# Nanobody edits against a Leucothrix DUF2218 protein

The target was a DUF2218 domain-containing protein from Leucothrix, possibly one domain of it.

Target sequence: MKYLSNTQVSAEKSQRYINSLGKHFARKIPVDFEENEIIIRFEMGICTMSAAGEEMNFVCAANSSDDLEIVKDVIGSHIIKYGELKEVTVTWTDQT

Starting nanobody, numbered sequentially: EVQLVESGGGLVQAGGSLRLSCVASGITSIRPYVAWYRQPPGNERDWVATIISSLIYYADSVKGRFTVSRDNAKNTLYLQMNSLEPEDTATYYCWDFRRNIWGQGTLVTVSS

In silico complex, binder last:
Amino acid sequence: MKYLSNTQVSAEKSQRYINSLGKHFARKIPVDFEENEIIIRFEMGICTMSAAGEEMNFVCAANSSDDLEIVKDVIGSHIIKYGELKEVTVTWTDQT
Amino acid sequence: EVQLVESGGGLVQAGGSLRLSCVASGITSIRPYVAWYRQPPGNERDWVATIISSLIYYADSVKGRFTVSRDNAKNTLYLQMNSLEPEDTATYYCWDFRRNIWGQGTLVTVSS
């Protein structure tokens, strides 16, 4: 996948948050729970999630820029559903 | 401090093979988020392959000829390049895109 983007978001319970988000998606779509990362497999692309300390890392990838934007929008909207994160502006760094 | 070092480049005849290595130094694992890019002489960098966690993706121009593999114990990624063509002549770079760290590159020259 040529089109890549990433964001970092602070949260006190970073690992617990990405675990909960992974389980949420796993009800509907394939999700791989690996040792250091959670991989969400959308039809149009993927997102990986990891946590270190109070930092969450989200990496999105897709085969087109349009599909990348879809994945970013889905992930970004779910990040801010938590009450403590509702006021966060998710800022993506596009790599391609 | 994290550094990436590519090696294995050289001169090869068309139809030949080379294996490139990308070695990470420091305390950081290379394996989660790395891409291979190449820059032909006088041209822009072209995407070759992307490694995202356990998943590997290839550019159409190299699919079936190039294969990525890894040795986690050595913190090393490999790019096996088979059926090389003159158009594959380039400096090959590995890139940790999460950390935005590039290797210095290794030159591959494919002669007709």

All structures and binding changes came from a computational model judging predicted interfaces, not from measurement.

## 1. T50P/S54R/L55Y

In the binder's CDR2, T50 hydrogen-bonded to the target's M1 backbone and touched L4, S54 hydrogen-bonded to target E34, and L55 lay against target I39, R41 and I46. With T50P/S54R/L55Y, the predicted hold on the target was looser. The model could not place the binder reliably. Proline lacks threonine's hydroxyl and restricts the backbone, making it a plausible but unproven cause.

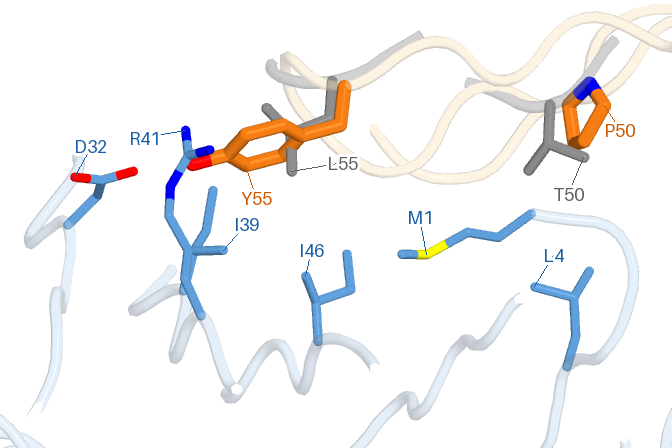
L55Y and T50P, overlaid on the earlier design's pose near target M1, L4, I39, R41 and I46, with old side chains gray, new ones orange and target residues blue. These views use one predicted model apiece and draw its polar contacts as dashes; the text counts only contacts that most of the models share.

## 2. Y57Q

Binder Y57, in CDR2, rested against target M1. Relative to the parent sequence, Y57Q lowered predicted affinity. No dependable pose emerged, suggesting that polar, flexible glutamine could not replace an aromatic face against methionine.

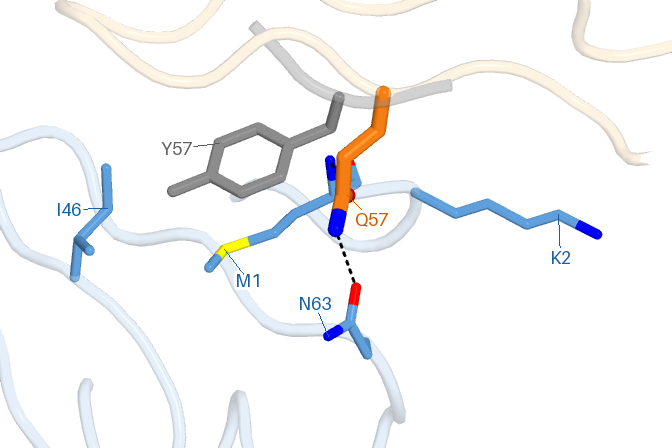
Y57Q with target M1, K2, I46 and N63.

## 3. R98V

Binder R98, in CDR3, only grazed target S50. With R98V, the modelled association improved greatly, and this design became the parent sequence. Valine merely brushed target N6 and V59, so new contacts hardly explained the gain. Removing a long, charged side chain with no acidic partner may have mattered more.

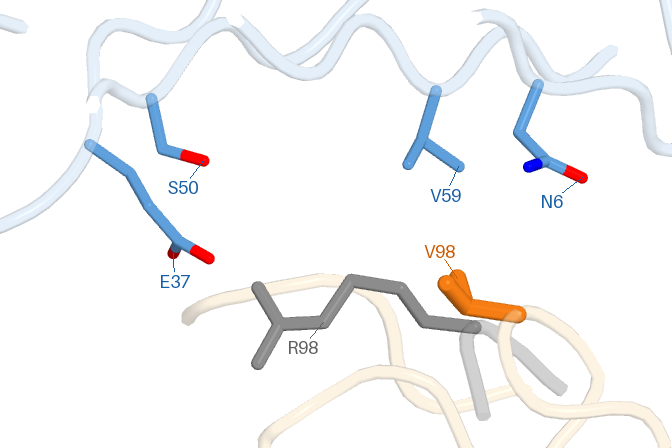
R98V with target N6, E37, S50 and V59.

## 4. P32K/L55Y

Binder P32, in CDR1, made faint contact with target E37, while L55 lay against target R41 and I46. P32K/L55Y tightened the predicted hold, and both edits were kept. K32 formed a salt bridge with target E37. Y55 hydrogen-bonded to target D32 and R41 and covered I39, R41 and I46, although binder I52 lost target I46. Either the charge pair or the tyrosine's hydrogen bonds could have supplied the gain.

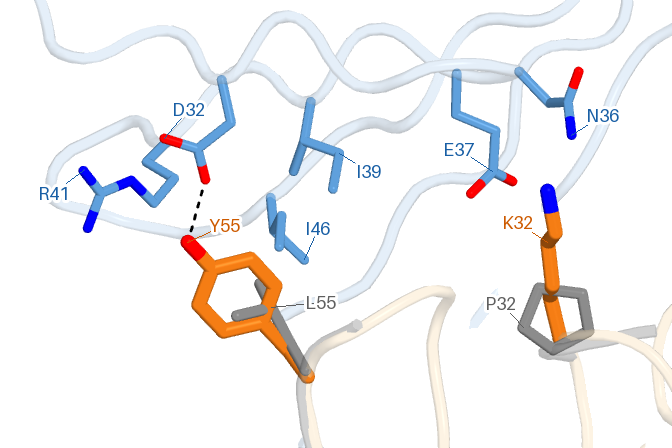
L55Y and P32K with target D32, E37, I39, R41 and I46.

## 5. V34I/Y57W

Binder V34, in CDR1, had no consistent target contact, and Y57 touched target M1. Against the parent sequence, V34I/Y57W lowered predicted affinity. I34 stayed off the interface, while W57 reached target M1 and I46. Binder I52 regained target I46, but Y55 lost it, and K32 no longer lay against target E37. The larger ring may have traded contacts with its neighbours.

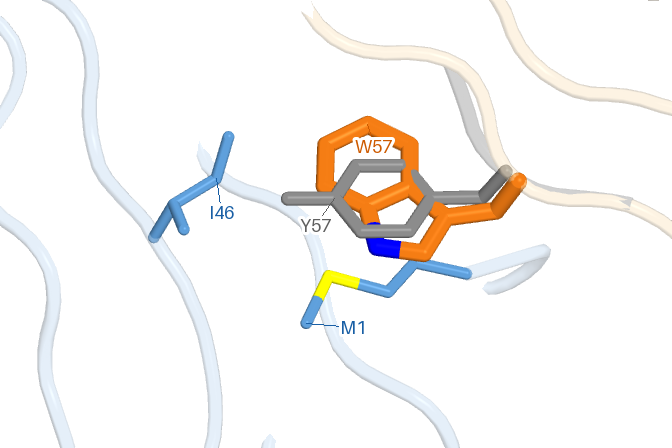
Y57W with target M1 and I46.

## 6. T28N/Y57W

Binder T28, in CDR1, made no lasting target contact, and Y57 again sat against target M1. With T28N/Y57W, the modelled association deteriorated. N28 found no partner. Target I46 once more gained binder W57 and I52 and lost Y55, hinting that the two large rings competed for this patch.

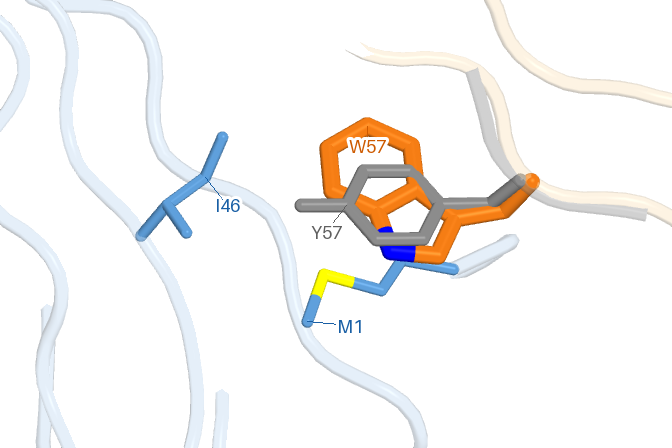
Y57W beside target M1 and I46.

## 7. Y57W/W95L

Binder Y57 touched target M1, and W95, in CDR3, leaned on target Q95. Y57W/W95L left the predicted hold about the same, and the parent sequence stayed. L95 kept target Q95, and W57 added target I46. Binder T50, I52 and V98 gained contact with target L4, I46 and N6, respectively. However, K32 lost its packing against target E37, and Y55 lost target I46 and its hydrogen bond to R41. Gains and losses apparently cancelled.

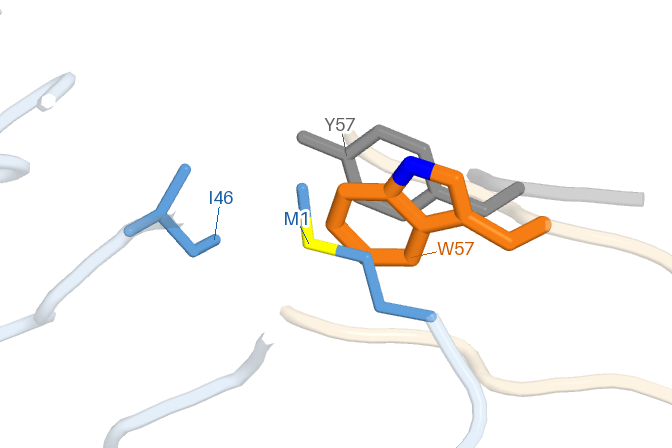
Y57W near target M1 and I46.

## 8. Y33R/V98A

Binder Y33, in CDR1, hydrogen-bonded to target E37 and T48 and lay against T48 and V59, while V98 skimmed target N6 and V59. Compared with the parent sequence, Y33R/V98A sharply lowered predicted affinity. The binder's placement became uncertain. Losing a ring that combined packing with hydrogen bonding was a likely cause, though alanine's smaller surface could have contributed.

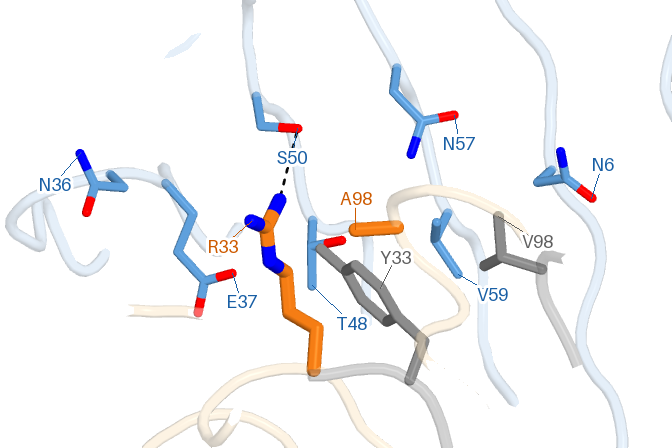
Y33R and V98A with target N6, E37, T48 and V59.

## 9. Y58F/W95L

Binder Y58, in CDR2, had no regular target contact, and W95 touched target Q95. With Y58F/W95L, the modelled association improved, and both edits were carried forward. F58 remained off the interface, and L95 retained target Q95. Binder T50 gained target L4, and I52 gained target I46 and T48, while F97 lost a backbone hydrogen bond to target Q95. The smaller side chains may have let CDR2 settle closer, but neither edit was tested alone.

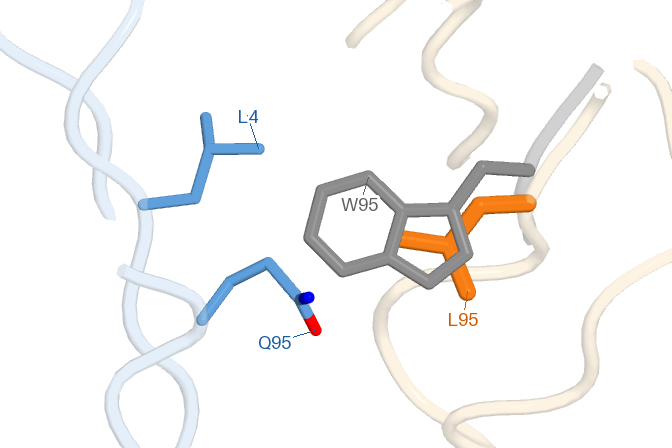
W95L with target L4 and Q95.

## 10. S54R

Binder S54 hydrogen-bonded to target E34. After S54R, the predicted hold was neither clearly tighter nor looser, and the edit was not kept. Arginine formed salt bridges with target D32 and E34. Their benefit was perhaps offset by the cost of stripping water from the charges and ordering a long side chain.

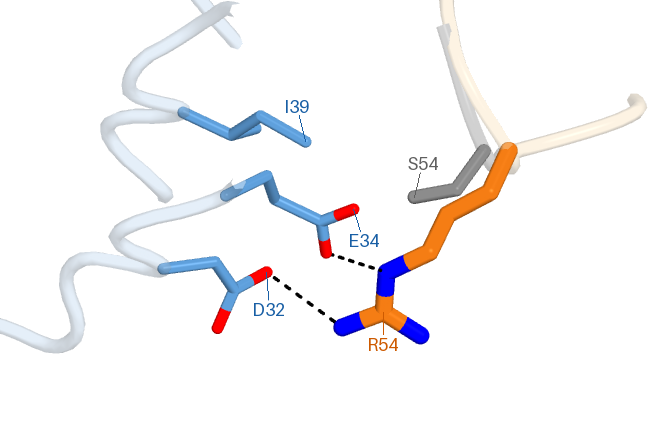
S54R with target D32, E34 and I39.

## 11. Y57F/V98R

Binder Y57 rested on target M1, and V98 on target N6 and V59. With the parent sequence as baseline, Y57F/V98R greatly lowered predicted affinity. F57 kept target M1 and added I46. R98 lay against target N57 and V59, leaving N6 and finding no salt bridge. Since removing this arginine had helped so much in design 3, its return was the likelier cause.

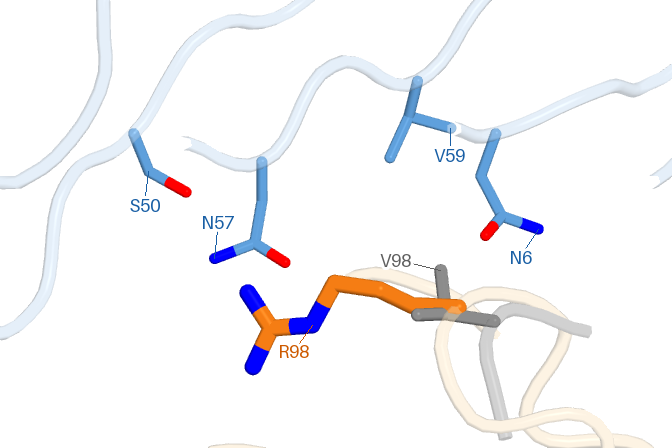
V98R with target N6, S50, N57 and V59.

## 12. Y33R/L95R

Binder Y33 hydrogen-bonded to target E37 and T48 and touched T48 and V59, while L95 touched target Q95. With Y33R/L95R, the modelled association deteriorated badly. R33 formed a salt bridge with target E37, hydrogen-bonded to S50 and kept V59. R95 and the binder's F97 backbone hydrogen-bonded to target Q95. Meanwhile, binder V98 lost target N6 and V59, and Y55 lost target I46. The new polar bonds apparently could not repay the lost packing and the cost of bringing two charges into the interface.

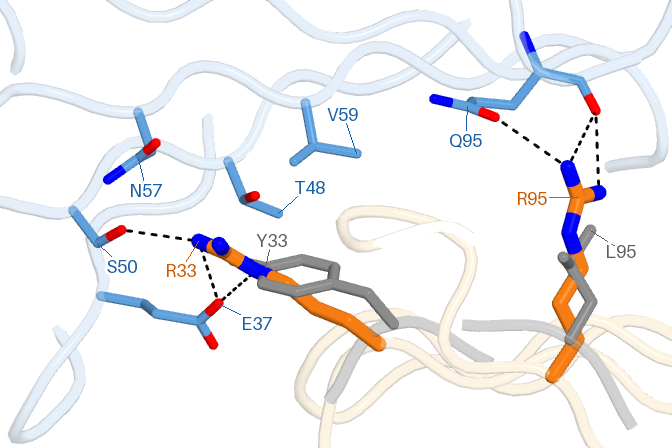
Y33R and L95R with target E37, T48, S50, V59 and Q95.

## 13. R31L/Y55L/Y57W

Binder R31, in CDR1, had no stable target contact. Y55 hydrogen-bonded to target D32 and R41 and covered I39, R41 and I46, while Y57 touched target M1. R31L/Y55L/Y57W tightened the predicted hold, giving a new parent sequence. L31 stayed clear of the target, L55 touched only target I39, and W57 spanned target M1 and I46. Binder Y33 lost target T48, and I52 lost target I46. The thinner contacts did not explain the gain. Tryptophan may have fitted better beside leucine than tyrosine, or removing R31's charge may have helped.

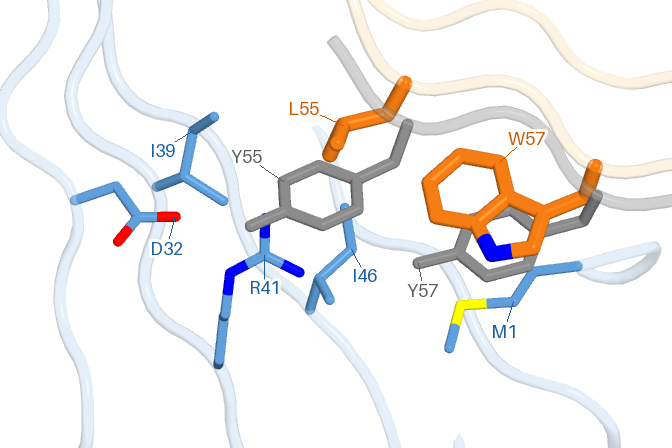
Y55L and Y57W with target M1, D32, I39, R41 and I46.

## 14. S54R/L55K

Binder S54 now just skirted target E34, and L55 lay against target I39. Relative to the parent sequence, S54R/L55K lowered predicted affinity. R54 formed a salt bridge with target E34, and K55 kept target I39. As S54R alone had earlier changed little, suspicion fell on lysine, whose charge sat near hydrophobic I39 and positive R41 on the target.

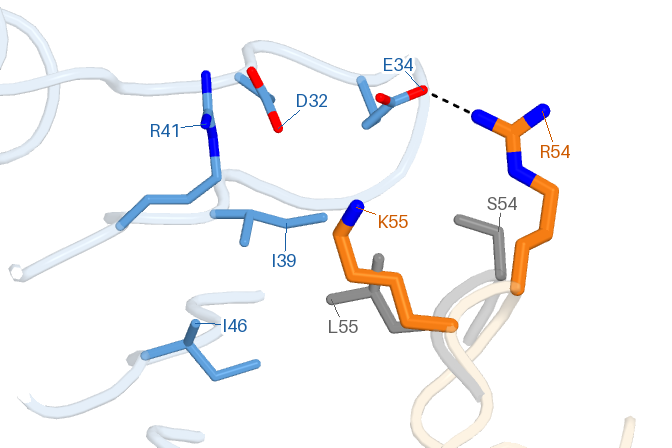
L55K and S54R with target D32, E34, I39 and R41.

## 15. S54R/F97S/N100Y

Binder S54 lightly touched target E34. In CDR3, F97 covered target L4 and V59 and made a backbone hydrogen bond to N6, while N100 grazed target Q95. With S54R/F97S/N100Y, the modelled association deteriorated steeply. R54 bridged target D32 and E34 but approached the like-charged R41. S97 only brushed target L4 and Q95, Y100 remained marginal, and binder V98 lost target N6. Despite some contacts gained elsewhere, stripping the phenyl ring from a hydrophobic patch probably cost the most.

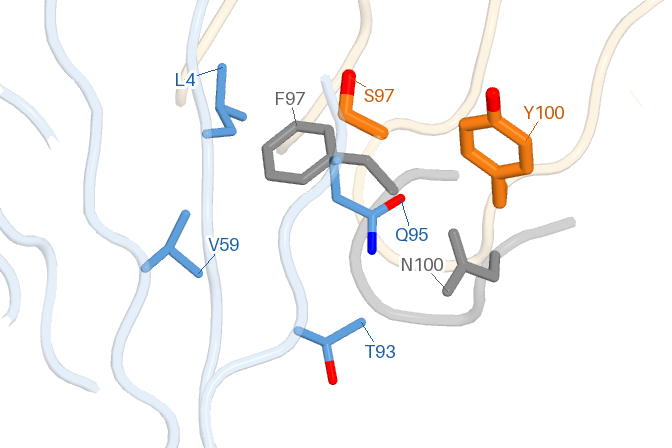
F97S and N100Y with target L4, V59, T93 and Q95.

## 16. Y33F/L95W/V98R

Binder Y33 now hydrogen-bonded to target E37, S50 and N57 and touched V59. Binder L95 touched target Q95, and V98 touched target N6. Y33F/L95W/V98R made the predicted hold far looser. F33 kept target V59 but lost the hydrogen bonds, W95 kept target Q95, and R98 hydrogen-bonded to target N57. Binder F97 lost target V59 and switched its backbone bond from target N6 to Q95. The missing hydroxyl and restored arginine were both plausible causes.

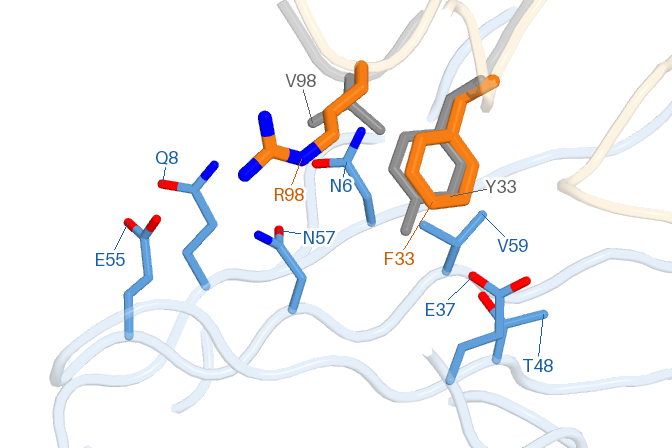
Y33F and V98R with target N6, E37, T48, N57 and V59.

## 17. I52W

Binder I52, in CDR2, sat against target T48. Compared with the parent sequence, I52W lowered predicted affinity by a large margin. Tryptophan touched target L4, I46, T48, V59, C60 and A61 and hydrogen-bonded to T48. Yet binder Y33, L55 and W57 lost target V59, I39 and I46, respectively. The bulky ring probably wedged its neighbours away, despite its own extensive contacts.

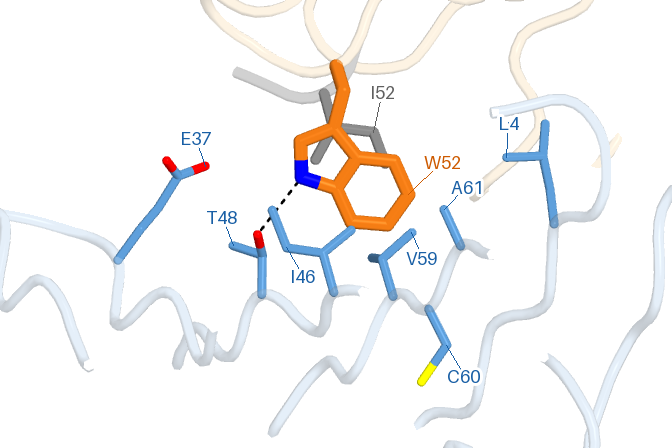
I52W with target L4, I46, T48, V59, C60 and A61.

## The final design

Design 13 was the best overall, with a confidently modelled interface and far stronger predicted binding than the start. Its net edits were R31L/P32K/Y57W/Y58F/W95L/R98V.

Final sequence: EVQLVESGGGLVQAGGSLRLSCVASGITSILKYVAWYRQPPGNERDWVATIISSLIWFADSVKGRFTVSRDNAKNTLYLQMNSLEPEDTATYYCLDFVRNIWGQGTLVTVSS

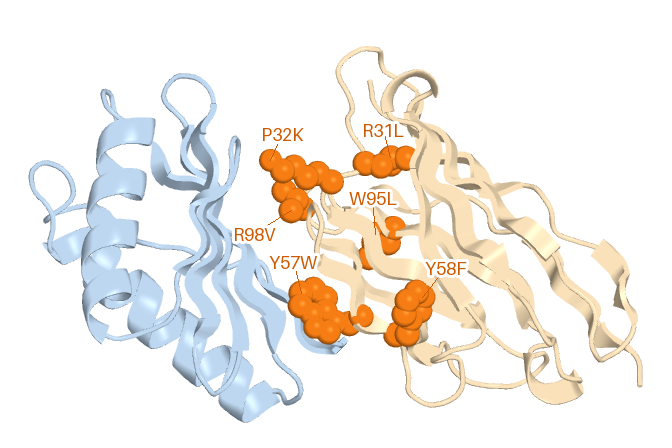
The final complex, with the target pale blue, the binder pale orange and side chains that differ from the start as orange spheres.

## What the predictions favored

The predictions favored close, mostly uncharged packing across the target's strands. Binder position 33 suited tyrosine, with its ring on target V59 and hydrogen bonds to E37, S50 and N57. Position 97 suited phenylalanine over target L4 and V59, although edits at both positions were only tested in combination. The clearest isolated results favored compact valine over arginine at 98, beside target N6, and isoleucine over tryptophan at 52, against target T48.

Target M1 favored an aromatic ring at binder 57, and was also held by framework W47 and by T50's hydrogen bond. Tryptophan at 57 accompanied a gain only in the design with leucine at 55, against target I39. Binder S53 hydrogen-bonded to target E37, and leucine at 95 sufficed against target Q95. L31, K32 and F58 came with improved designs but had no clear final contacts or isolated benefit.

The predictions argued against arginine at binder 33 or 98, glutamine at 57, serine at 97 and extra bulk at 52, and more tentatively against proline at 50, lysine at 55 and arginine at 95. Salt bridges from 54 brought no evident advantage, and added contacts tended not to pay when they displaced existing packing.